How does a binder grip a surface where greasy helical side chains lie beside a loop rich in charges and backbone polar groups? Covering the first sheds water favorably, while covering the second costs hydrogen bonds that must be repaid. This is the problem posed by a META domain-containing protein from Rhodobacterales, approached here with a nanobody. All structures and changes in binding are predictions, not measurements.

Target sequence: MLRMTLALAILSLPHCGKDETLASYGASGATWQLHSINDQPLGAPVTLQIDGDGKLSGIAPCNSYTATVSVPYPWFEIKDLTATRASCALLEAEGTYFAALLAMTQSEVSGSTLILRTDAGSEMVFKAVE

Starting nanobody: EVQLVESGGGLVQTGGSLRLSCTASGSLDDFLLVGWYRQVPGTQYELVAGILNGGATLYEDSVKGRFTISRDNAKNTLYLQMNSLKPEDTGMYYCAGGVSTDTRDSWGQGTQVTVSS

Folding the sequences together gives this model.
């Protein structure tokens, strides 16, 4: 009776973990453009989008990419980073971006700014674009 | 399809060094991430050191400053230089590569590293 109803409600709410990602705290619905890594521009355009299921996607300097955000806000961790396989002159910058993204452990969304950080104080700053 | 063959493991005293090699039957550029993995007792592998396509390197925190990963594209060979070895570095080391950071689409049979006190 009540316990079976709570179990069904709990099953319909398993999205709380995924809905508690960056997407639930204002990151979804925007395209985020990379502004800087440790206060330095990457020298190539990069985008990042996050949906309500914790799916992360975007355009890196040479390739499109996807990943899964595996932890709730204000934490950050990606799994299963996958990219298309084009080779271009900007592949080194793409590797720099992916390595930085893989290292991030914390996230903060405030208005049109998304910041990812490590415990050591390294940062990636993104700005929303429309 | 790409075969990976490890070598260079062995027995070494604490503080010693080993150099692991991984020779591929094809191009290492077929992978997004290629690297060295150590099996954690139980059911999972953890990345010890890796190289992303484009050259960026990744290291597990416990090996930073002691291990160095490199590759020689002309020889399709990946190397792991292991310095200042500790008993906790003992284990079976695997070379593997994947099209995703969390897949291992090709991997070898492993090479044993044993660090004695």
């Amino acid at each position: 009776m009540l316990r079976m109803t709570l179990a069904l409600a709990i099953l319909s709410l398993p999205h709380c973990g995924k809905d508690e990602t960056l997407a639930s705290y204002g990151a979804s619905g925007a395209t985020w453009q990379l502004h800087s890594i440790n206060d330095q521009p990457l020298g190539a355009p990069v985008t990042l989008q996050i949906d309500g299921d914790g799916k992360l996607s975007g355009i890196a300097p040479c390739n499109s990419y996807t990943a899964t955000v595996s932890v709730p806000y204000p934490w950050f961790e990606i799994k299963d980073l996958t990219a298309t396989r084009a080779s271009c002159a900007l592949l080194e910058a793409e590797g720099t971006y992916f390595a930085a993204l893989l290292a991030m452990t914390q996230s903060e969304v405030s208005g049109s700014t998304l910041i990812l950080r490590t415990d050591a104080g390294s940062e990636m700053v993104f700005k929303a674009v429309e | 399809e790409v075969q990976l063959v490890e070598s260079g493991g062995g027995l070494v005293q604490t503080g010693g060094s080993l150099r692991l090699s991984c020779t591929a039957s094809g191009s290492l550029d077929d992978f997004l991430l290629v690297g060295w993995y150590r099996q954690v007792p139980g059911t999972q592998y953890e990345l010890v050191a890796g190289i992303l396509n484009g050259g960026a390197t990744l290291y597990e925190d416990s090996v930073k400053g002691r291990f160095t990963i490199s590759r020689d594209n002309a020889k399709n060979t990946l190397y792991l230089q292991m310095n200042s070895l500790k008993p906790e570095d003992t284990g079976m080391y695997y070379c593997a590569g994947g099209v995703s950071t969390d897949t291992r689409d090709s991997w070898g049979q492993g090479t044993q590293v044993t660090v004695s006190s």

Residues are numbered sequentially along each chain, without an antibody numbering scheme. Each step makes a swap in the parent, the best nanobody so far, and is judged against it.

Step 1. What does p.Leu32Trp do in CDR1?

Result: Predicted binding is far weaker. Leu32 nestles against target Leu81 and Phe98, whereas the tryptophan variant has no reliable pose. The indole is probably too bulky for this space.

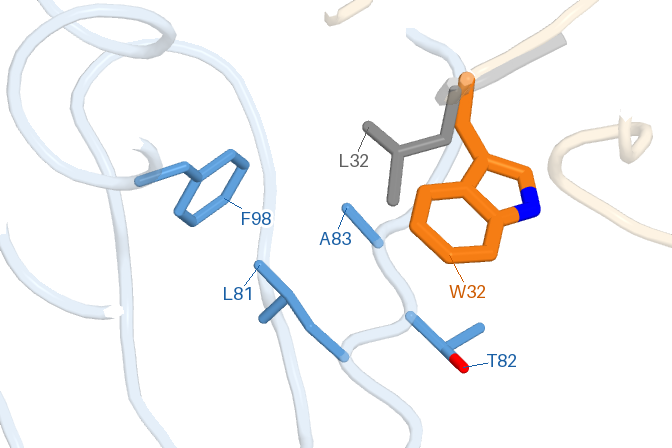
The p.Leu32Trp variant overlaid on the parent's pose near target Leu81 and Phe98, with the old side chain gray, the new orange and target residues blue. In every panel, a dashed line is a polar contact in that particular model; the description keeps to bonds found in a majority of the models.

Step 2. How does p.Thr101Phe fare in CDR3?

Result: The modelled interface deteriorates sharply. Thr101 pairs its backbone with target Leu81, hydrogen-bonds to that backbone through its hydroxyl, and touches target Leu81 and Leu102. Phenylalanine yields no dependable pose, perhaps through added bulk, the missing hydroxyl, or both.

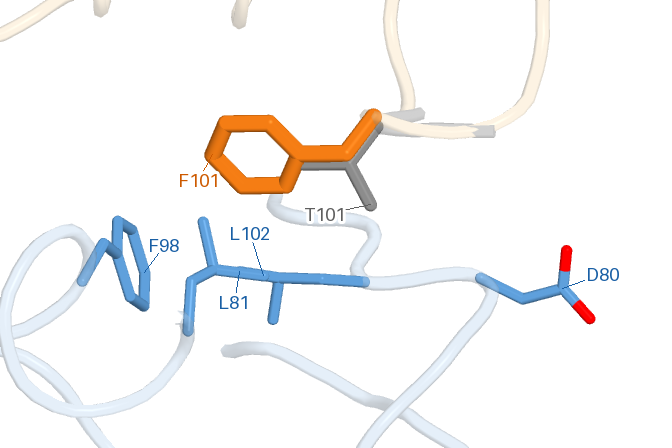
The p.Thr101Phe swap beside target Leu81, Phe98 and Leu102.

Step 3. What about p.Thr101Ile?

Result: This variant also ranks far worse and cannot be placed with confidence. Isoleucine keeps threonine's branching and is only modestly larger, which suggests that the hydroxyl's bond to target Leu81 matters.

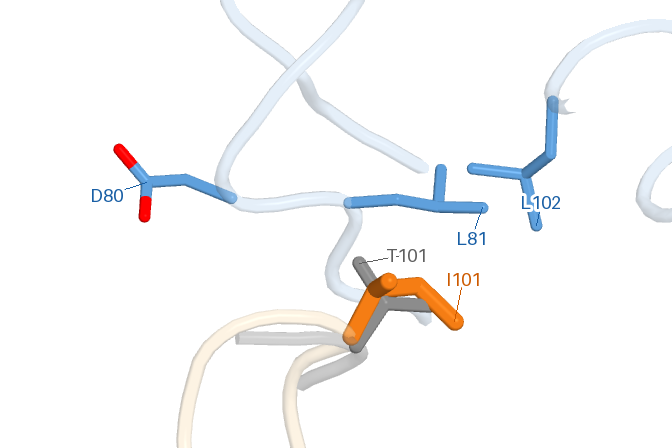
The p.Thr101Ile swap beside target Asp80, Leu81 and Leu102.

Step 4. What follows from p.Gly55Ser in CDR2?

Result: Predicted binding is stronger, and this becomes the parent. Glycine had no lasting contact, while serine rests against target Glu92. The binder's Leu32 gains target Ala83 and Arg85, and its Asn53 gains a hydrogen bond to that arginine. Binder Asp30 loses its backbone bond there, and binder Leu58 leaves target Ala99. Serine may help by settling the loop into a better position.

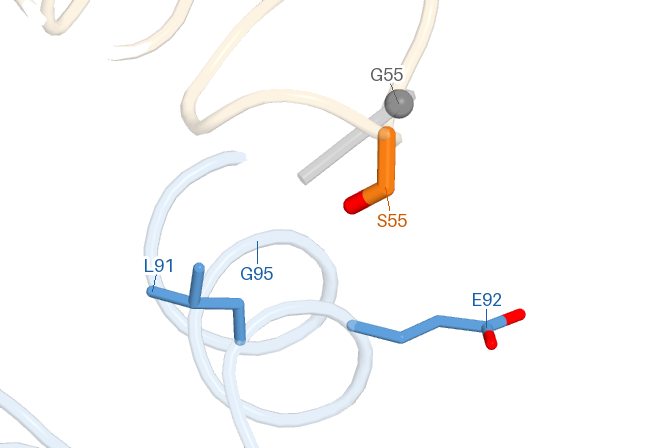
The p.Gly55Ser swap near target Leu91, Glu92 and Gly95.

Step 5. How does CDR1 respond to p.Asp30Val?

Result: Predicted binding is essentially unchanged, and the parent stays. Either side chain only grazes target Arg85. A few contacts lapse elsewhere, including binder Ser55 with target Glu92, at no evident cost.

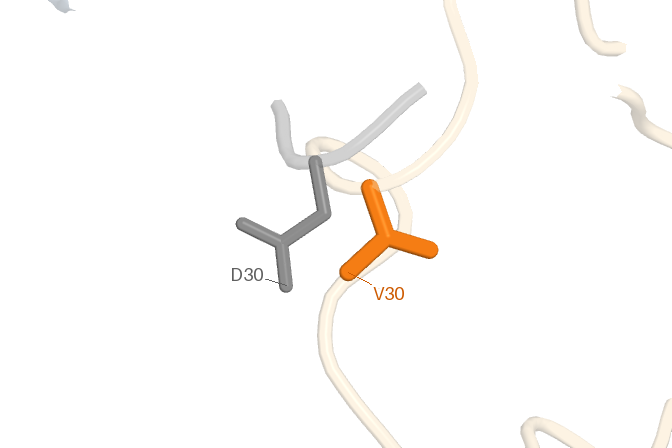
The p.Asp30Val swap, with no target residue near enough to draw.

Step 6. What happens with p.Leu52Phe in CDR2?

Result: The variant is predicted to bind much more weakly. Leu52 fits against target Phe98, Ala99 and Leu102, but the ring lies against target Leu81 and Phe98. Binder Leu32 loses both of those partners and target Ala83, so the ring seems to crowd it out. New contacts from binder Asn53 and Leu58 do not compensate.

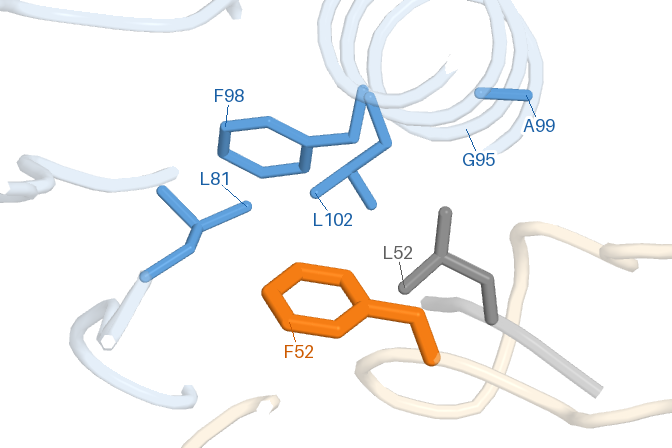
The p.Leu52Phe swap among target Leu81, Phe98, Ala99 and Leu102.

Step 7. What is the effect of p.Phe31Tyr in CDR1?

Result: It ranks about level with the parent and is not kept. Both rings merely brush target Arg85, leaving the added hydroxyl little apparent role. Nearby, binder Ser55 replaces Asn53 in bonding to the backbone of target Leu91.

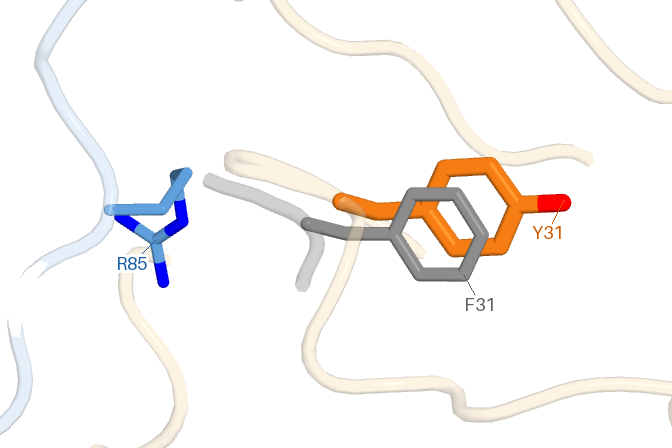
The p.Phe31Tyr swap beside target Arg85.

Step 8. How does p.Asp102Asn play out in CDR3?

Result: Predicted binding is reduced. Binder Asp102 touches target Asp80 and bonds to its backbone despite their like charges. Asparagine keeps these contacts without the repulsion, though binder Ser55 loses target Glu92. The contacts do not readily explain the decline, but the carboxylate may benefit from nearby target Lys79.

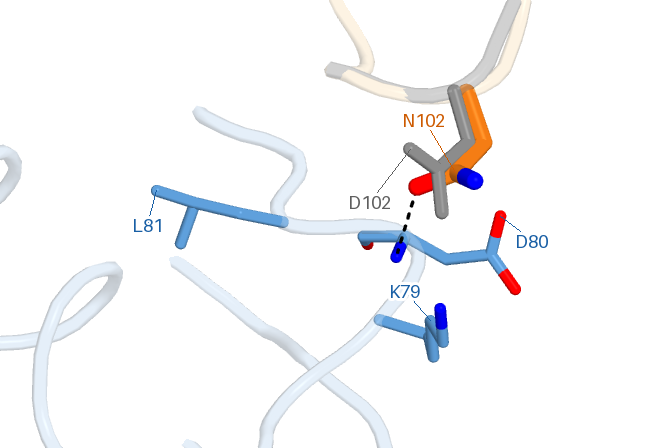
The p.Asp102Asn swap near target Lys79, Asp80 and Leu81.

Step 9. What does p.Leu32Gly do?

Result: The modelled interface deteriorates greatly, leaving no trustworthy pose. In this parent, Leu32 spans target Leu81, Thr82, Ala83, Arg85 and Phe98. Glycine removes that packing and may loosen CDR1. Together with tryptophan, it suggests a space suited to a medium-sized hydrophobic side chain.

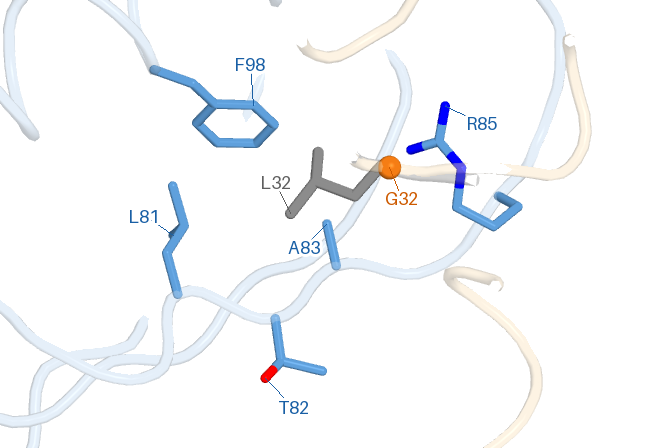
The p.Leu32Gly variant overlaid on the parent's pose near target Leu81, Ala83, Arg85 and Phe98.

Step 10. How does p.Asp30Gln compare?

Result: Predicted binding is about the same, so the parent stands. Glutamine skims target Arg85 just as aspartate does. Acidic, hydrophobic and neutral polar side chains all serve here, as expected at an interface's rim.

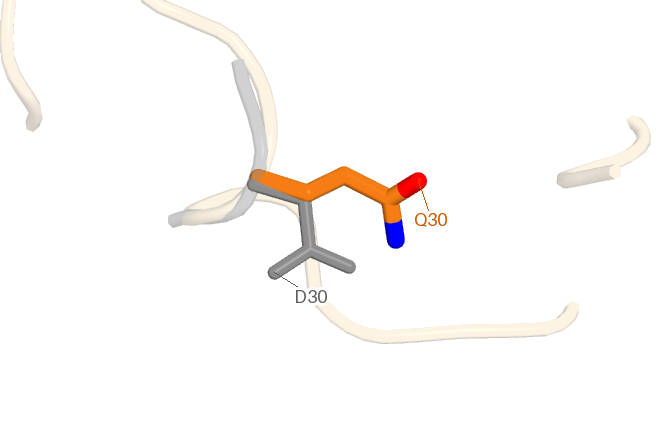
The p.Asp30Gln swap, with no target residue in drawing range.

Step 11. What comes of p.Asn53His in CDR2?

Result: The variant ranks worse. Asn53 hydrogen-bonds to target Arg85, Glu94 and the Leu91 backbone while lying against target Glu94, Gly95 and Phe98. Histidine touches target Leu91 and Phe98, but of those bonds keeps only the one to Glu94. Binder Leu32 also loses target Ala83 and Arg85. The ring apparently cannot reproduce the small amide's geometry.

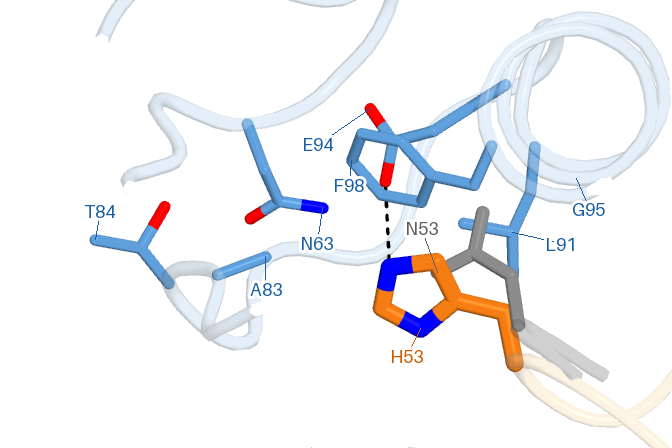
The p.Asn53His swap near target Leu91, Glu94, Gly95 and Phe98.

Step 12. How does p.Ala56Met fare in CDR2?

Result: Predicted binding is effectively unchanged, and the swap is set aside. Alanine touches target Gly95, and methionine extends to target Thr96 and Ala99 as well. The wider reach may be offset by the cost of ordering a flexible side chain, or by binder Ser100 losing its bond to the target Leu81 backbone.

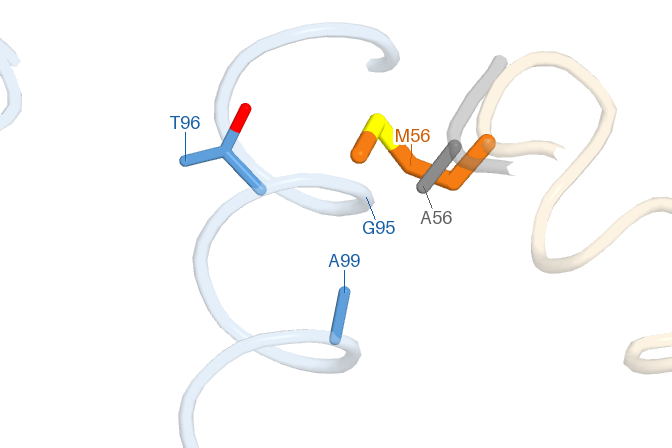
The p.Ala56Met swap beside target Gly95, Thr96 and Ala99.

Step 13. What follows from p.Asp29Gln in CDR1?

Result: Predicted binding is weaker. The backbone of Asp29 bonds to target Arg85, whereas glutamine makes no consistent contact. Binder Asp30 picks up a backbone bond to the arginine, but binder Leu32 and Asn53 lose hold of it. Aspartate may shape the loop or help attract that positive charge.

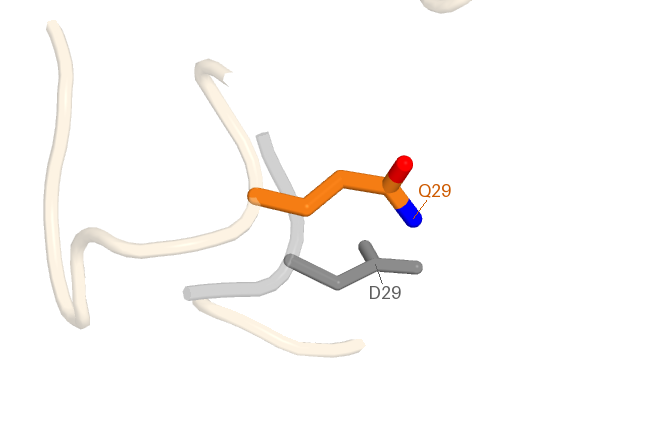
The p.Asp29Gln swap, with no target residue close enough to show.

Step 14. What happens with p.Ala56Ile?

Result: The modelled interface improves, making this the new parent. Like alanine, isoleucine sits on target Gly95. Binder Phe31 gains a backbone bond to target Arg85, while binder Ser55 and Ser100 lose their links to target Glu92 and Leu81, respectively. A branched side chain, stiffer than methionine, may better cover the helix where glycine leaves it open.

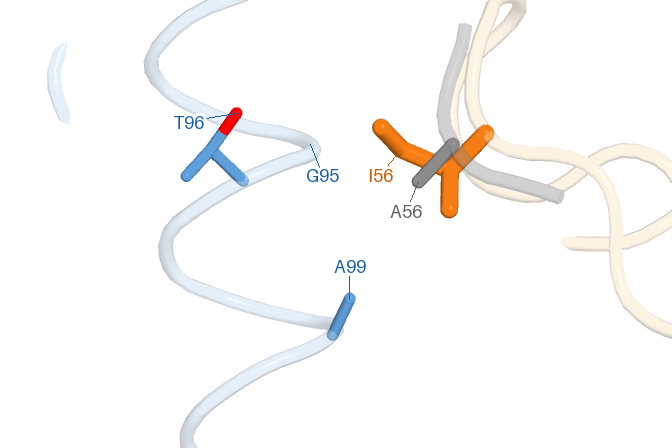
The p.Ala56Ile swap beside target Gly95, Thr96 and Ala99.

Step 15. What is the effect of p.Arg104Pro in CDR3?

Result: The variant is predicted to bind more tightly and becomes the parent. Neither residue makes lasting contact with the target, and binder Ser100 and Thr101 lose their packing against target Thr82 and Leu102, respectively. Contacts therefore do not explain the gain. Proline might stiffen CDR3 in a useful shape.

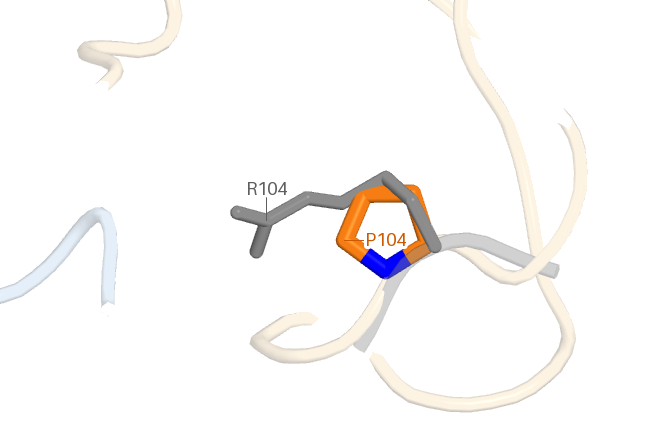
The p.Arg104Pro swap, with the old binder overlaid on the new pose and no target residue near enough to draw.

Step 16. How does p.Thr101Asp fare?

Result: Predicted binding is greatly reduced, and no convincing pose emerges. Thr101 still packs against target Leu81 and bonds to its backbone. Aspartate is small and polar but brings a negative charge near target Asp80. Like phenylalanine and isoleucine, it lacks a hydroxyl to donate a hydrogen bond, a plausible common cause.

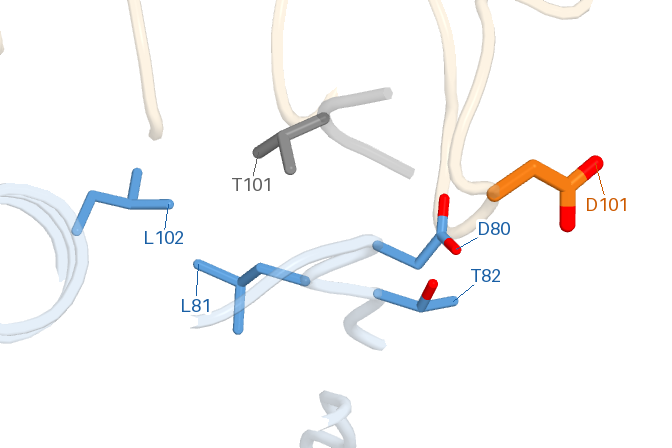
The p.Thr101Asp variant overlaid on the parent's pose near target Asp80, Leu81 and Thr82.

Step 17. What does p.Asn53Gln do?

Result: It ranks worse, and the parent remains. Glutamine keeps asparagine's packing and its bond to target Glu94 but loses the bonds to target Arg85 and the Leu91 backbone. Binder Phe31 also releases that arginine. Histidine loses the same side-chain bonds, suggesting that asparagine's exact reach matters.

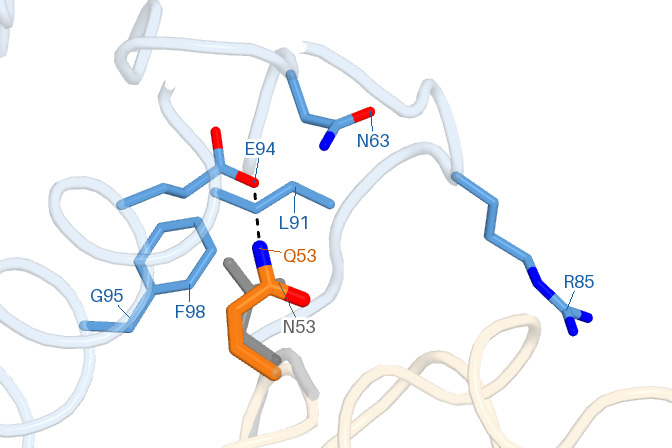
The p.Asn53Gln swap among target Arg85, Leu91, Glu94 and Phe98.

The best design carries p.Gly55Ser + p.Ala56Ile + p.Arg104Pro. It has a confidently modelled interface and ranks far better than the start.

Final nanobody: EVQLVESGGGLVQTGGSLRLSCTASGSLDDFLLVGWYRQVPGTQYELVAGILNGSITLYEDSVKGRFTISRDNAKNTLYLQMNSLKPEDTGMYYCAGGVSTDTPDSWGQGTQVTVSS

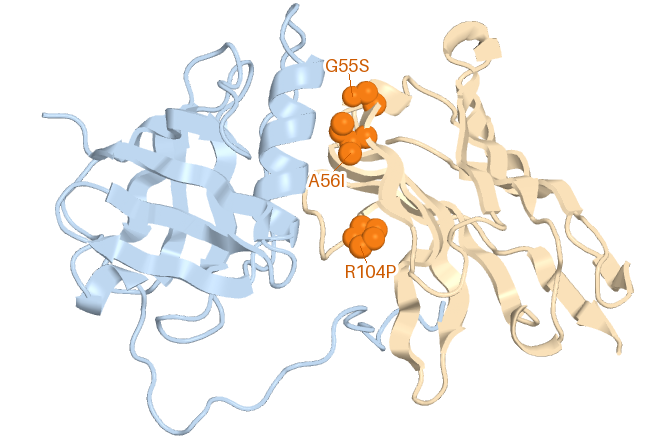
The whole final complex, with the target pale blue, the binder pale orange and the side chains that differ from the start as orange spheres.

For this target, the predictions favor closely fitted side chains at the center. Binder positions 32 and 52 suit leucine, which covers the hydrophobic patch around target Leu81, Phe98 and Leu102. Binder position 53 suits asparagine, a short amide linking target Arg85, Glu94 and the Leu91 backbone. In CDR3, Val99 and Thr101 pair with the backbone of target Ala83 and Leu81, and position 101 appears to need a small hydroxyl-bearing side chain.

Around this center, the predictions favor serine at binder position 55, isoleucine at 56, proline at 104, and the original aspartates at 29 and 102. Positions 30 and 31 tolerate the swaps tried. The changes to avoid are large rings at 32 or 52, glycine at 32, larger polar residues at 53, and loss of the hydroxyl at 101.